# Side-chain replacements in a minibinder against a GRAM domain-containing protein

The target was a GRAM domain-containing protein from Lachnospiraceae, possibly a single domain of it.

Target sequence: MVTGRKDNIILKSQGTIERRSAWQIGHLYLTGNNLYFMQMNKCLFEIGLDRIIKICIIKKTWLLGCKVKQLCIDYHSVKGEQQIYLALAEPEKWVSIIKKTMALKLIERRGYNGAKPESPNDS

Starting binder, 63 residues: NPEEERQFKKSVKEMELFLRSHGASKEERRRYRRAAKRAKKSPKPLKELKKLFKEVQRRFQGQ

Here is the predicted structure of the unmutated complex.
Amino acid sequence: MVTGRKDNIILKSQGTIERRSAWQIGHLYLTGNNLYFMQMNKCLFEIGLDRIIKICIIKKTWLLGCKVKQLCIDYHSVKGEQQIYLALAEPEKWVSIIKKTMALKLIERRGYNGAKPESPNDS
Amino acid sequence: NPEEERQFKKSVKEMELFLRSHGASKEERRRYRRAAKRAKKSPKPLKELKKLFKEVQRRFQGQ
């Protein structure tokens, strides 16, 4: 069970994650705080957006030699830097919306509640 | 060729997985399954299946 059940889901897609020569189908979810992947009732991964280092699209070779666009996410885990590869529809949309969500979270962390980056001596 | 038949079966399963993860309806998946059966009877089954998978990629991944 993911603690993000009450968080608003920004984006959801069915997709597959690549694991040990096998593909696992499930659903990818984005909230304002995390990105997680569910297979039935099992959470296969959950990544806080603040842990994401890089997100991009790559082409990986499948069994017939065909190259398939996949979402690639580099992130900090307790074991160091890790990578996840997902095949899903509209990977460019996912990159765009995840990056937008990360940017909004960064603005919130900088204390946008009235703090300026460099305050002049004005009131 | 038993090795080719094994590769063909695995590749059909891979195409089915792609279709499911890219929003293909049950009807669309049945259509491509039938096309895969036709490819199996062709003179070059793996090459025809590869062509079919490339078509599927264009349709469902926006190429």

The site lay mostly on target strands. It included a largely hydrophobic stretch from Trp62 to Lys69, with Leu64 in a loop, along with Gly15, Thr16, Trp23, Ile25 and Ala87 to Ala89. The binder met this surface with helices 1 and 3.

Nothing here was measured; all structures and outcomes were predicted. Each design was made from, and compared with, the best one so far, called the parent.

## 1. S11A

S11A was evaluated for its effect on binding, and the prediction was neutral. Alanine at this helix 1 position lay against target Leu64 as serine had, suggesting that the hydroxyl was dispensable. Some contacts with target Ile25 and Cys66 lapsed without evident cost. The starting design remained the parent.

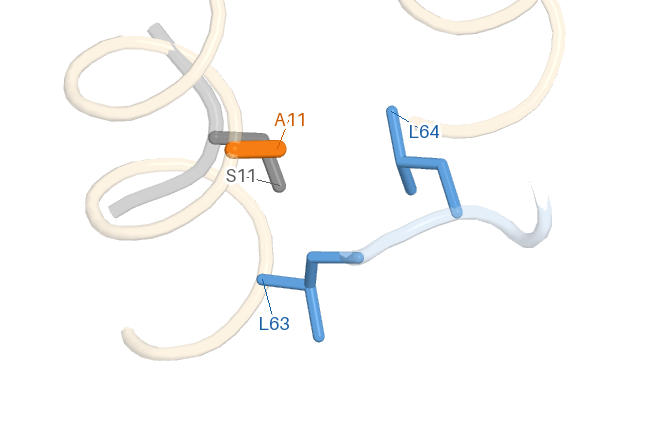
S11A, with the old side chain in gray, the new one in orange, and target Leu63 and Leu64 in blue. In every panel, a dashed line is a polar contact in that particular model; some don't hold up in repeat predictions, and the text doesn't count them.

## 2. F18I+L49I

With F18I+L49I, the binder was predicted to bind far less avidly. Binder Phe18 in helix 1 had rested on target Trp62 and Val68, and Leu49 in helix 3 on target Leu64. The variant could not be placed reliably. Beta-branched isoleucine may have disturbed the packing or the helices, but neither replacement could be blamed alone.

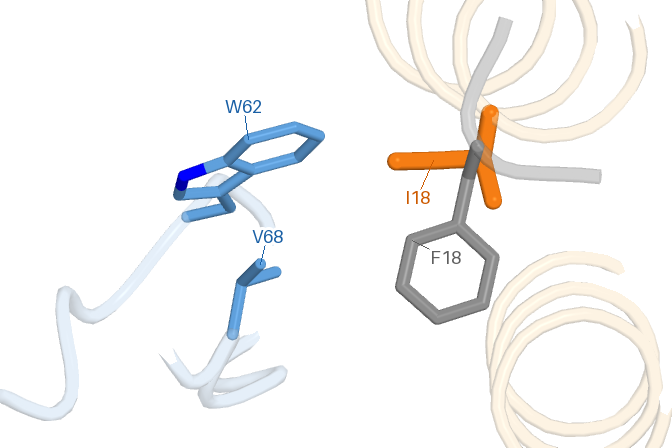
F18I beside target Trp62 and Val68.

## 3. N1S+Q57L

The binder bearing N1S+Q57L far outperformed the parent in the predictions. Position 57, in helix 3, traded a hydrogen bond to the target Lys67 backbone for packing against Cys66, a suitable partner for nonpolar leucine. Binder Gln63 took up a bond to that backbone, and binder Gln7 reached target Leu64.

Position 1, in a loop, had no lasting target contact before or after. Leu57 was therefore the likelier cause, although the two were not separated. Both replacements were carried forward.

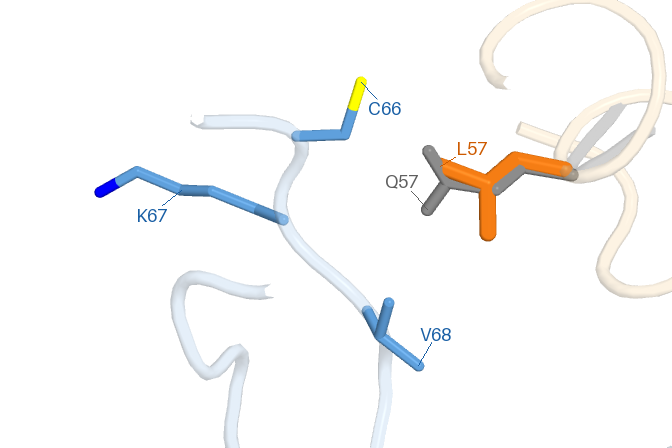
Q57L beside target Cys66, Lys67 and Val68.

## 4. E14W

E14W was assessed for binding, and the computed call was neutral. Binder Glu14 in helix 1 had only grazed target Trp62 and Leu63, whereas tryptophan lay against both and against Trp23. Binder Leu57 lost touch with target Cys66, possibly offsetting the added packing. The parent was retained.

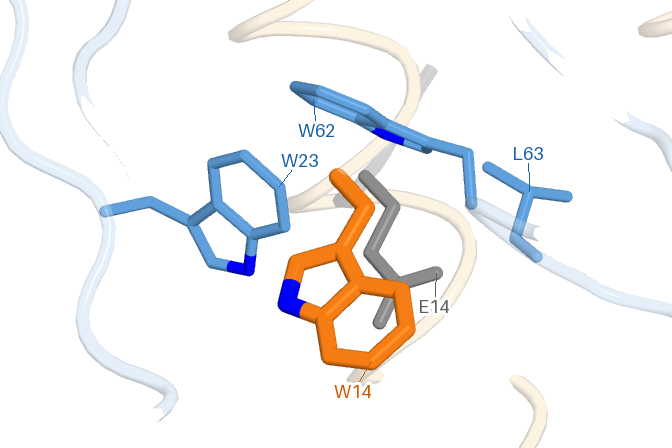
E14W among target Trp23, Trp62 and Leu63.

## 5. E55R

With E55R, the binder was expected to bind more avidly. Neither residue at this helix 3 position held a steady target contact. Elsewhere, binder Leu17 gained target Ile25 and binder His22 lost target Ala89, which did not clearly explain the gain. This design became the parent.

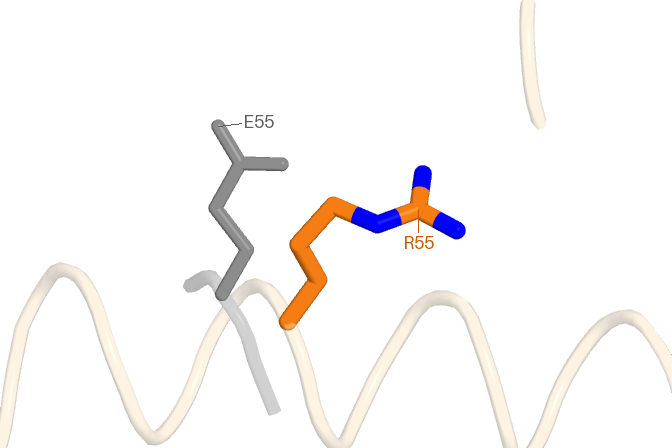
E55R, with no target residue near enough to draw.

## 6. K54L+L57A

The binder bearing K54L+L57A fell far below the parent in predicted binding. Leucine at 54 kept the contact that lysine had made with target Cys66, but alanine at 57 no longer reached it, and binder Lys50 lost it too. Thinner helix 3 packing was a plausible cause, though neither replacement was tested alone.

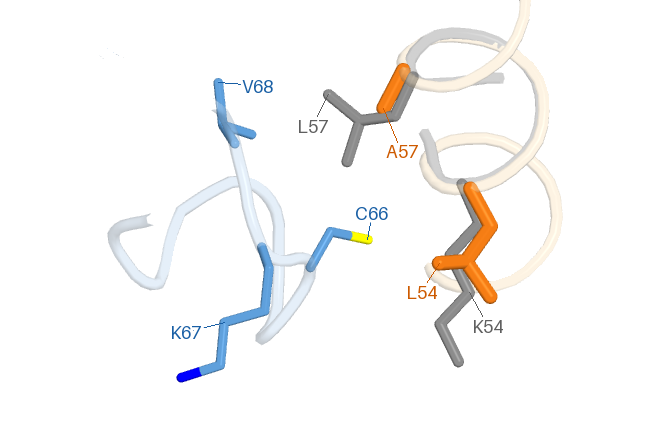
K54L+L57A beside target Cys66, Lys67 and Val68.

## 7. E14Q

E14Q was evaluated, and its predicted effect on binding was neutral. Glutamine kept glutamate's contacts with target Trp23 and Leu63 and added a hydrogen bond to the Leu63 backbone. The negative charge thus seemed unnecessary, but the replacement was not adopted.

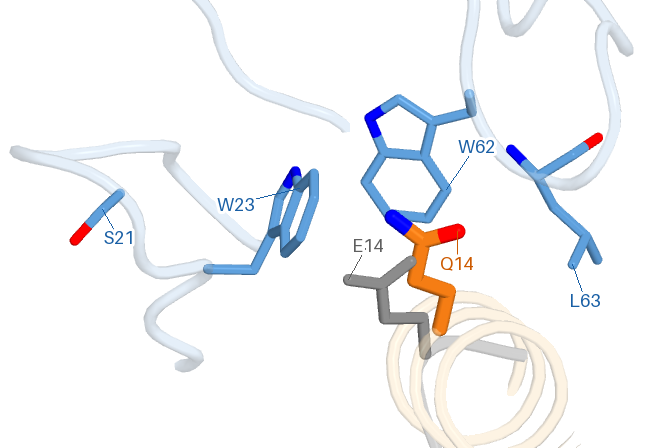
E14Q among target Ser21, Trp23, Trp62 and Leu63.

## 8. L17A+F53Y

With L17A+F53Y, the binder was predicted to hold the target far more weakly. Binder Leu17 in helix 1 had covered target Trp23 and Ile25, and Phe53 in helix 3 had covered target Leu63, Cys66 and Val68. No dependable model of the complex emerged. Lost hydrophobic bulk at 17, a hydroxyl in nonpolar surroundings at 53, or both could have been responsible.

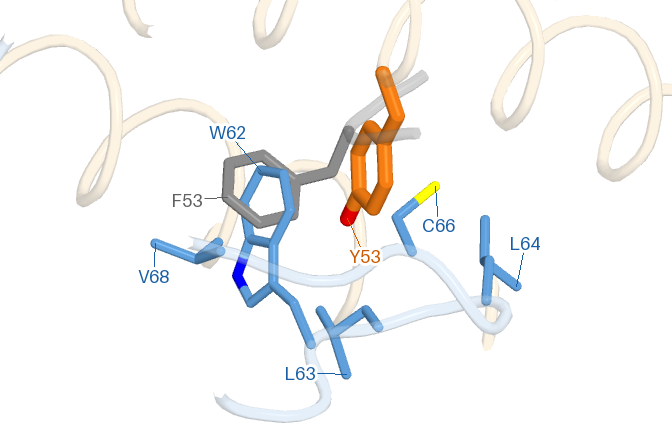
F53Y near target Trp62, Leu63, Leu64, Cys66 and Val68.

## 9. L57Y

The binder bearing L57Y underperformed the parent by a wide computed margin. Tyrosine kept the contact with target Cys66, touched Lys67 and bonded to its backbone. However, binder Gln63 lost its own bond there, while binder Lys50 and Phe53 left target Cys66 and Leu63, respectively. The large ring may have displaced its neighbors.

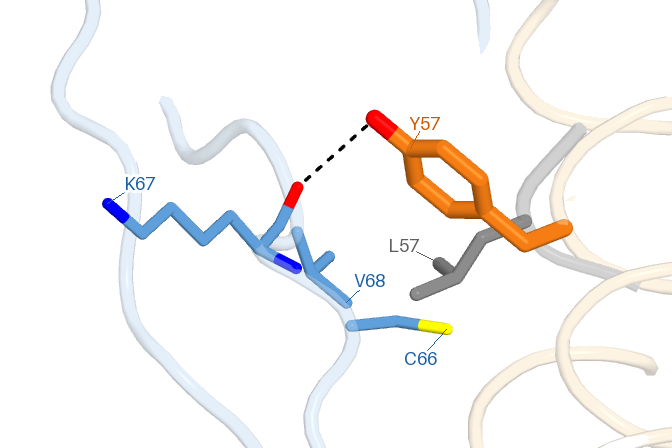
L57Y beside target Cys66, Lys67 and Val68.

## 10. F18Y+R20W

F18Y+R20W was assessed for binding, and the prediction was unfavorable. Binder Tyr18 added target Trp62 and Leu63 to the existing Val68 contact. Binder Trp20 stayed on target Ile25 and also met Gln14, while binder Leu17 shifted from target Ile25 to Trp62. These broader helix 1 contacts did not explain the decline.

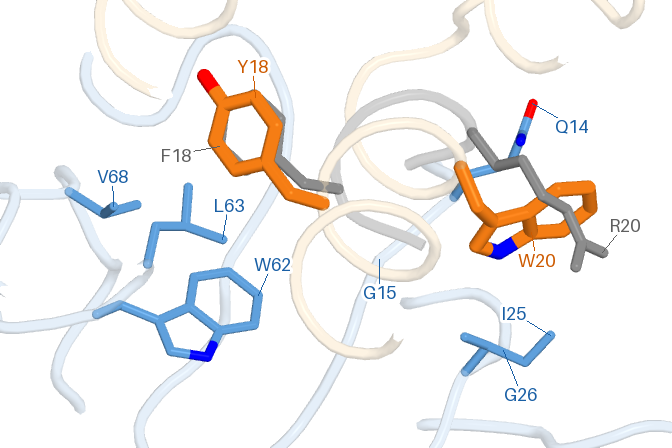
F18Y+R20W with target residues including Gln14, Ile25, Trp62 and Val68.

## 11. S11L

With S11L, the binder was expected to bind much less avidly. Leucine touched target Leu63 as well as serine's partner Leu64, and binder Phe53 lost its hold on Leu63. Since alanine had been tolerated, the position probably had room only for a small side chain.

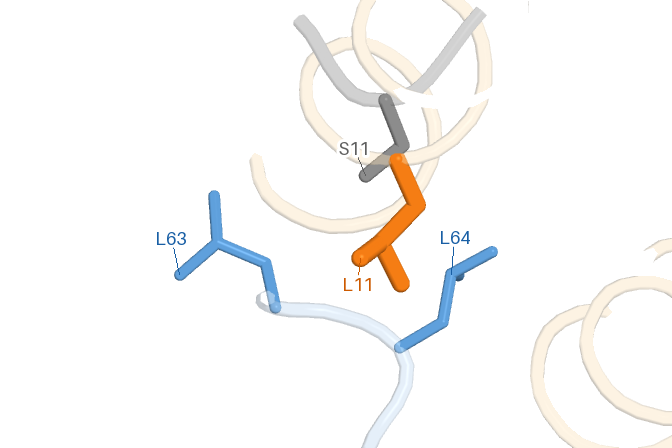
S11L beside target Leu63 and Leu64.

## 12. L49F

The binder bearing L49F trailed the parent in predicted binding. Phenylalanine lay on target Leu64 just as leucine had, while helix 1 gained some contacts and lost the one between its Leu17 and target Ile25. The larger ring may have changed how the binder sat.

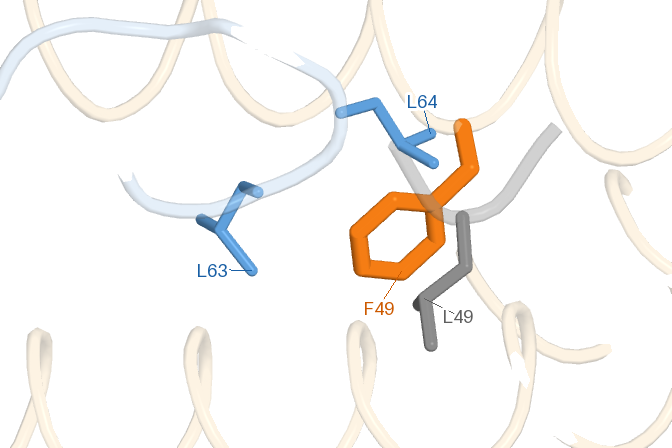
L49F beside target Leu63 and Leu64.

## 13. Q7F

Q7F was evaluated for binding, and the computed call was unfavorable. Binder Gln7 in helix 1 had only brushed target Leu64, and phenylalanine settled against it. No other contact changed, so the loss went unexplained.

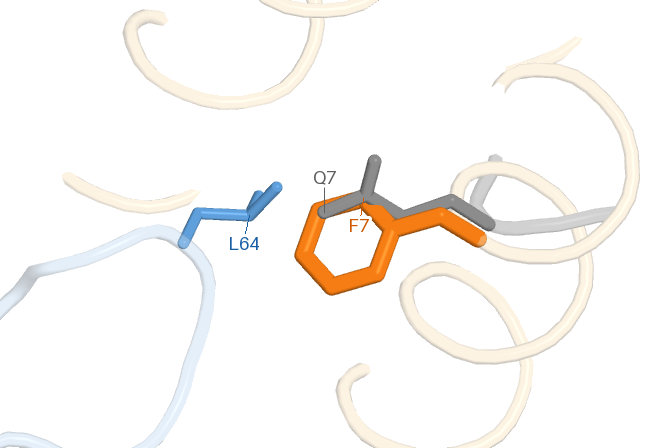
Q7F beside target Leu64.

## 14. Q7A+K50F

With Q7A+K50F, far weaker binding was predicted. The variant had no trustworthy placement on the target. Binder Lys50 in helix 3 had lain across target Leu64 and Cys66, whereas binder Gln7 had made only a glancing contact with Leu64. That pointed toward K50F without isolating it.

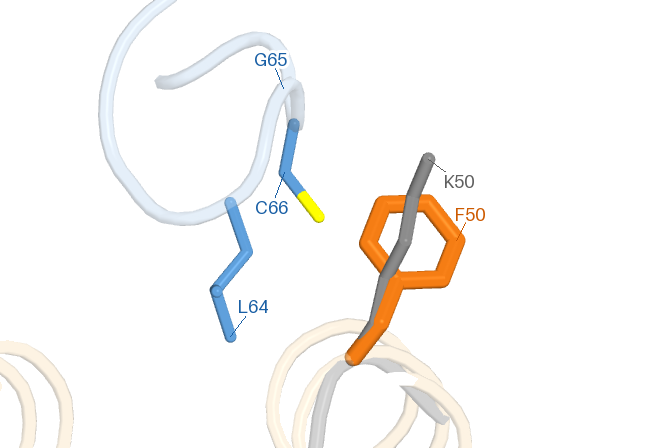
K50F laid onto the parent's pose, near target Leu64, Gly65 and Cys66.

## 15. L57R

The binder bearing L57R underperformed the parent in the predictions. Arginine gave up packing on target Cys66 and bonded to the Lys67 backbone in place of binder Gln63. This resembled the original Gln57 arrangement and suggested that nonpolar packing served this position better than a hydrogen bond.

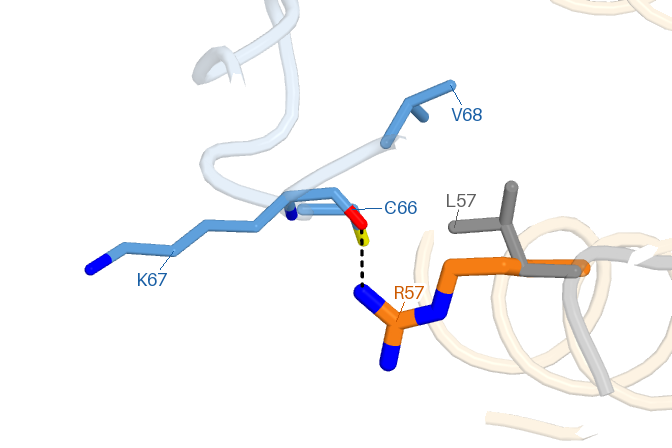
L57R beside target Cys66, Lys67 and Val68.

## 16. E14R

E14R was assessed for binding, and the prediction was favorable. Arginine kept the contacts with target Trp23 and Leu63 and added Trp62, with hydrogen bonds involving both its own backbone and that of Trp62. Binder Ser21 gained a backbone-to-backbone bond with target Ala89, while binder Gln63 lost its bond to target Lys67.

Arginine can lie along aromatic rings while donating hydrogen bonds. That combination may explain why it helped where tryptophan and glutamine had not. This design became the parent.

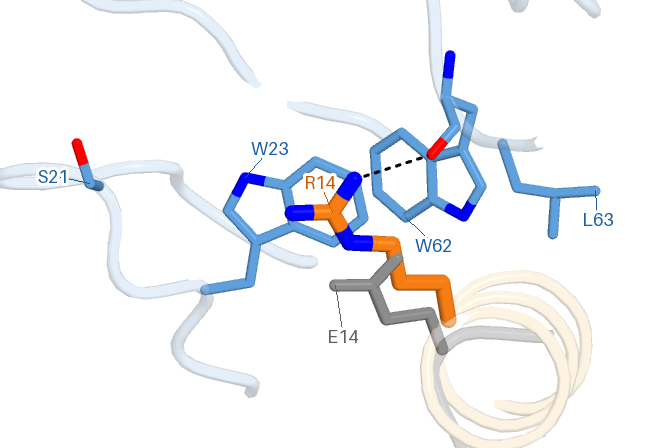
E14R among target Ser21, Trp23, Trp62 and Leu63.

## 17. S21D+L57F

With S21D+L57F, the binder was expected to bind far less avidly. Aspartate in helix 1 kept serine's contact with target Gly15 and a bond to Thr16, but lost the bonds to the Thr16 and Ala89 backbones. Unlike a hydroxyl, a carboxylate cannot donate a hydrogen bond.

Phenylalanine pressed on target Cys66 and Val68, which leucine had only skimmed in this parent, and binder Phe53 moved from target Trp62 and Cys66 to Leu64. Either replacement could have done the damage.

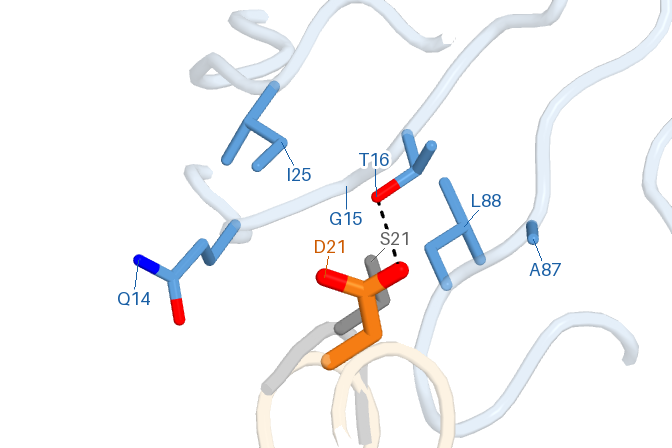
S21D with target residues including Gly15, Thr16, Ala87 and Leu88.

## 18. R14M+Q61M

The binder bearing R14M+Q61M fell far short of the parent in computed binding. Its position on the target became uncertain. Binder Arg14 had bonded to the backbone of target Trp62, and Gln61 in helix 3 to that of target Lys69. Methionine side chains cannot donate such bonds, a possible cause at either position.

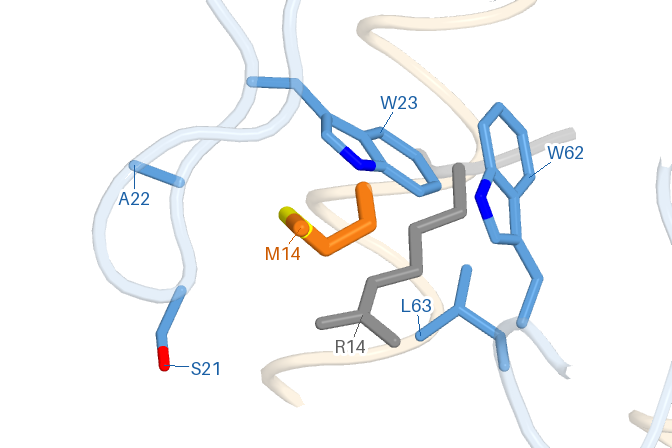
R14M with target residues including Trp23, Trp62 and Leu63.

## 19. L17R

L17R was evaluated for binding, and the prediction was strongly unfavorable. Leucine had nestled against target Trp23 and Ile25, whereas arginine scarcely reached Trp23. Binder Gln7, Arg14 and Arg20 also lost contacts with target Leu64, Trp23 and Ile25, respectively. A charge on this hydrophobic patch probably unsettled helix 1.

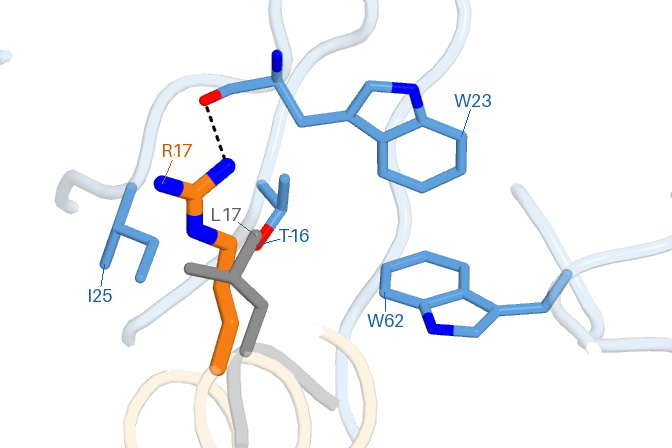
L17R near target Thr16, Trp23, Ile25 and Trp62.

## The best design and what the predictions favored

The best was design 16, which carried N1S+E14R+E55R+Q57L. It was predicted to bind far better than the start, with a confidently modelled interface.

Final sequence: SPEEERQFKKSVKRMELFLRSHGASKEERRRYRRAAKRAKKSPKPLKELKKLFKRVLRRFQGQ

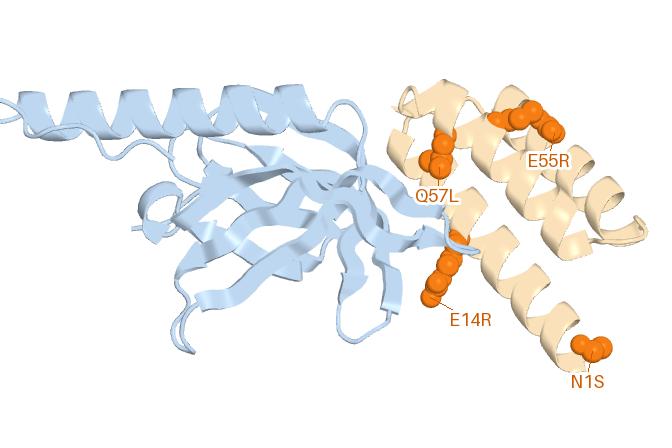
The final complex, with the target in pale blue, the binder in pale orange and the side chains that differ from the start as orange spheres.

On binder helix 1, the predictions favored arginine at 14 against target Trp23, Trp62 and Leu63, leucine at 17 over Trp23 and Ile25, and a small residue at 11 beside Leu64. On helix 3, they favored leucine at 49 against target Leu64 and leucine at 57 near Cys66, although the latter contact was marginal in the final model. Arginine was preferred to glutamate at 55 without any steady target contact.

Binder Phe18, Lys50, Phe53 and Lys54 covered the target's hydrophobic stretch, and binder Ser21, His22 and Gln61 bonded to the target backbone. These were changed only in pairs or, for His22, never, so the case for keeping each was less direct.

The predictions argued against extra bulk at binder positions 11 and 49, phenylalanine at 7, arginine at 17, and tyrosine or arginine at 57. Overall, they favored closely fitted hydrophobic side chains, supported by hydrogen bonds to the target backbone, over larger ones that merely touched more of the target.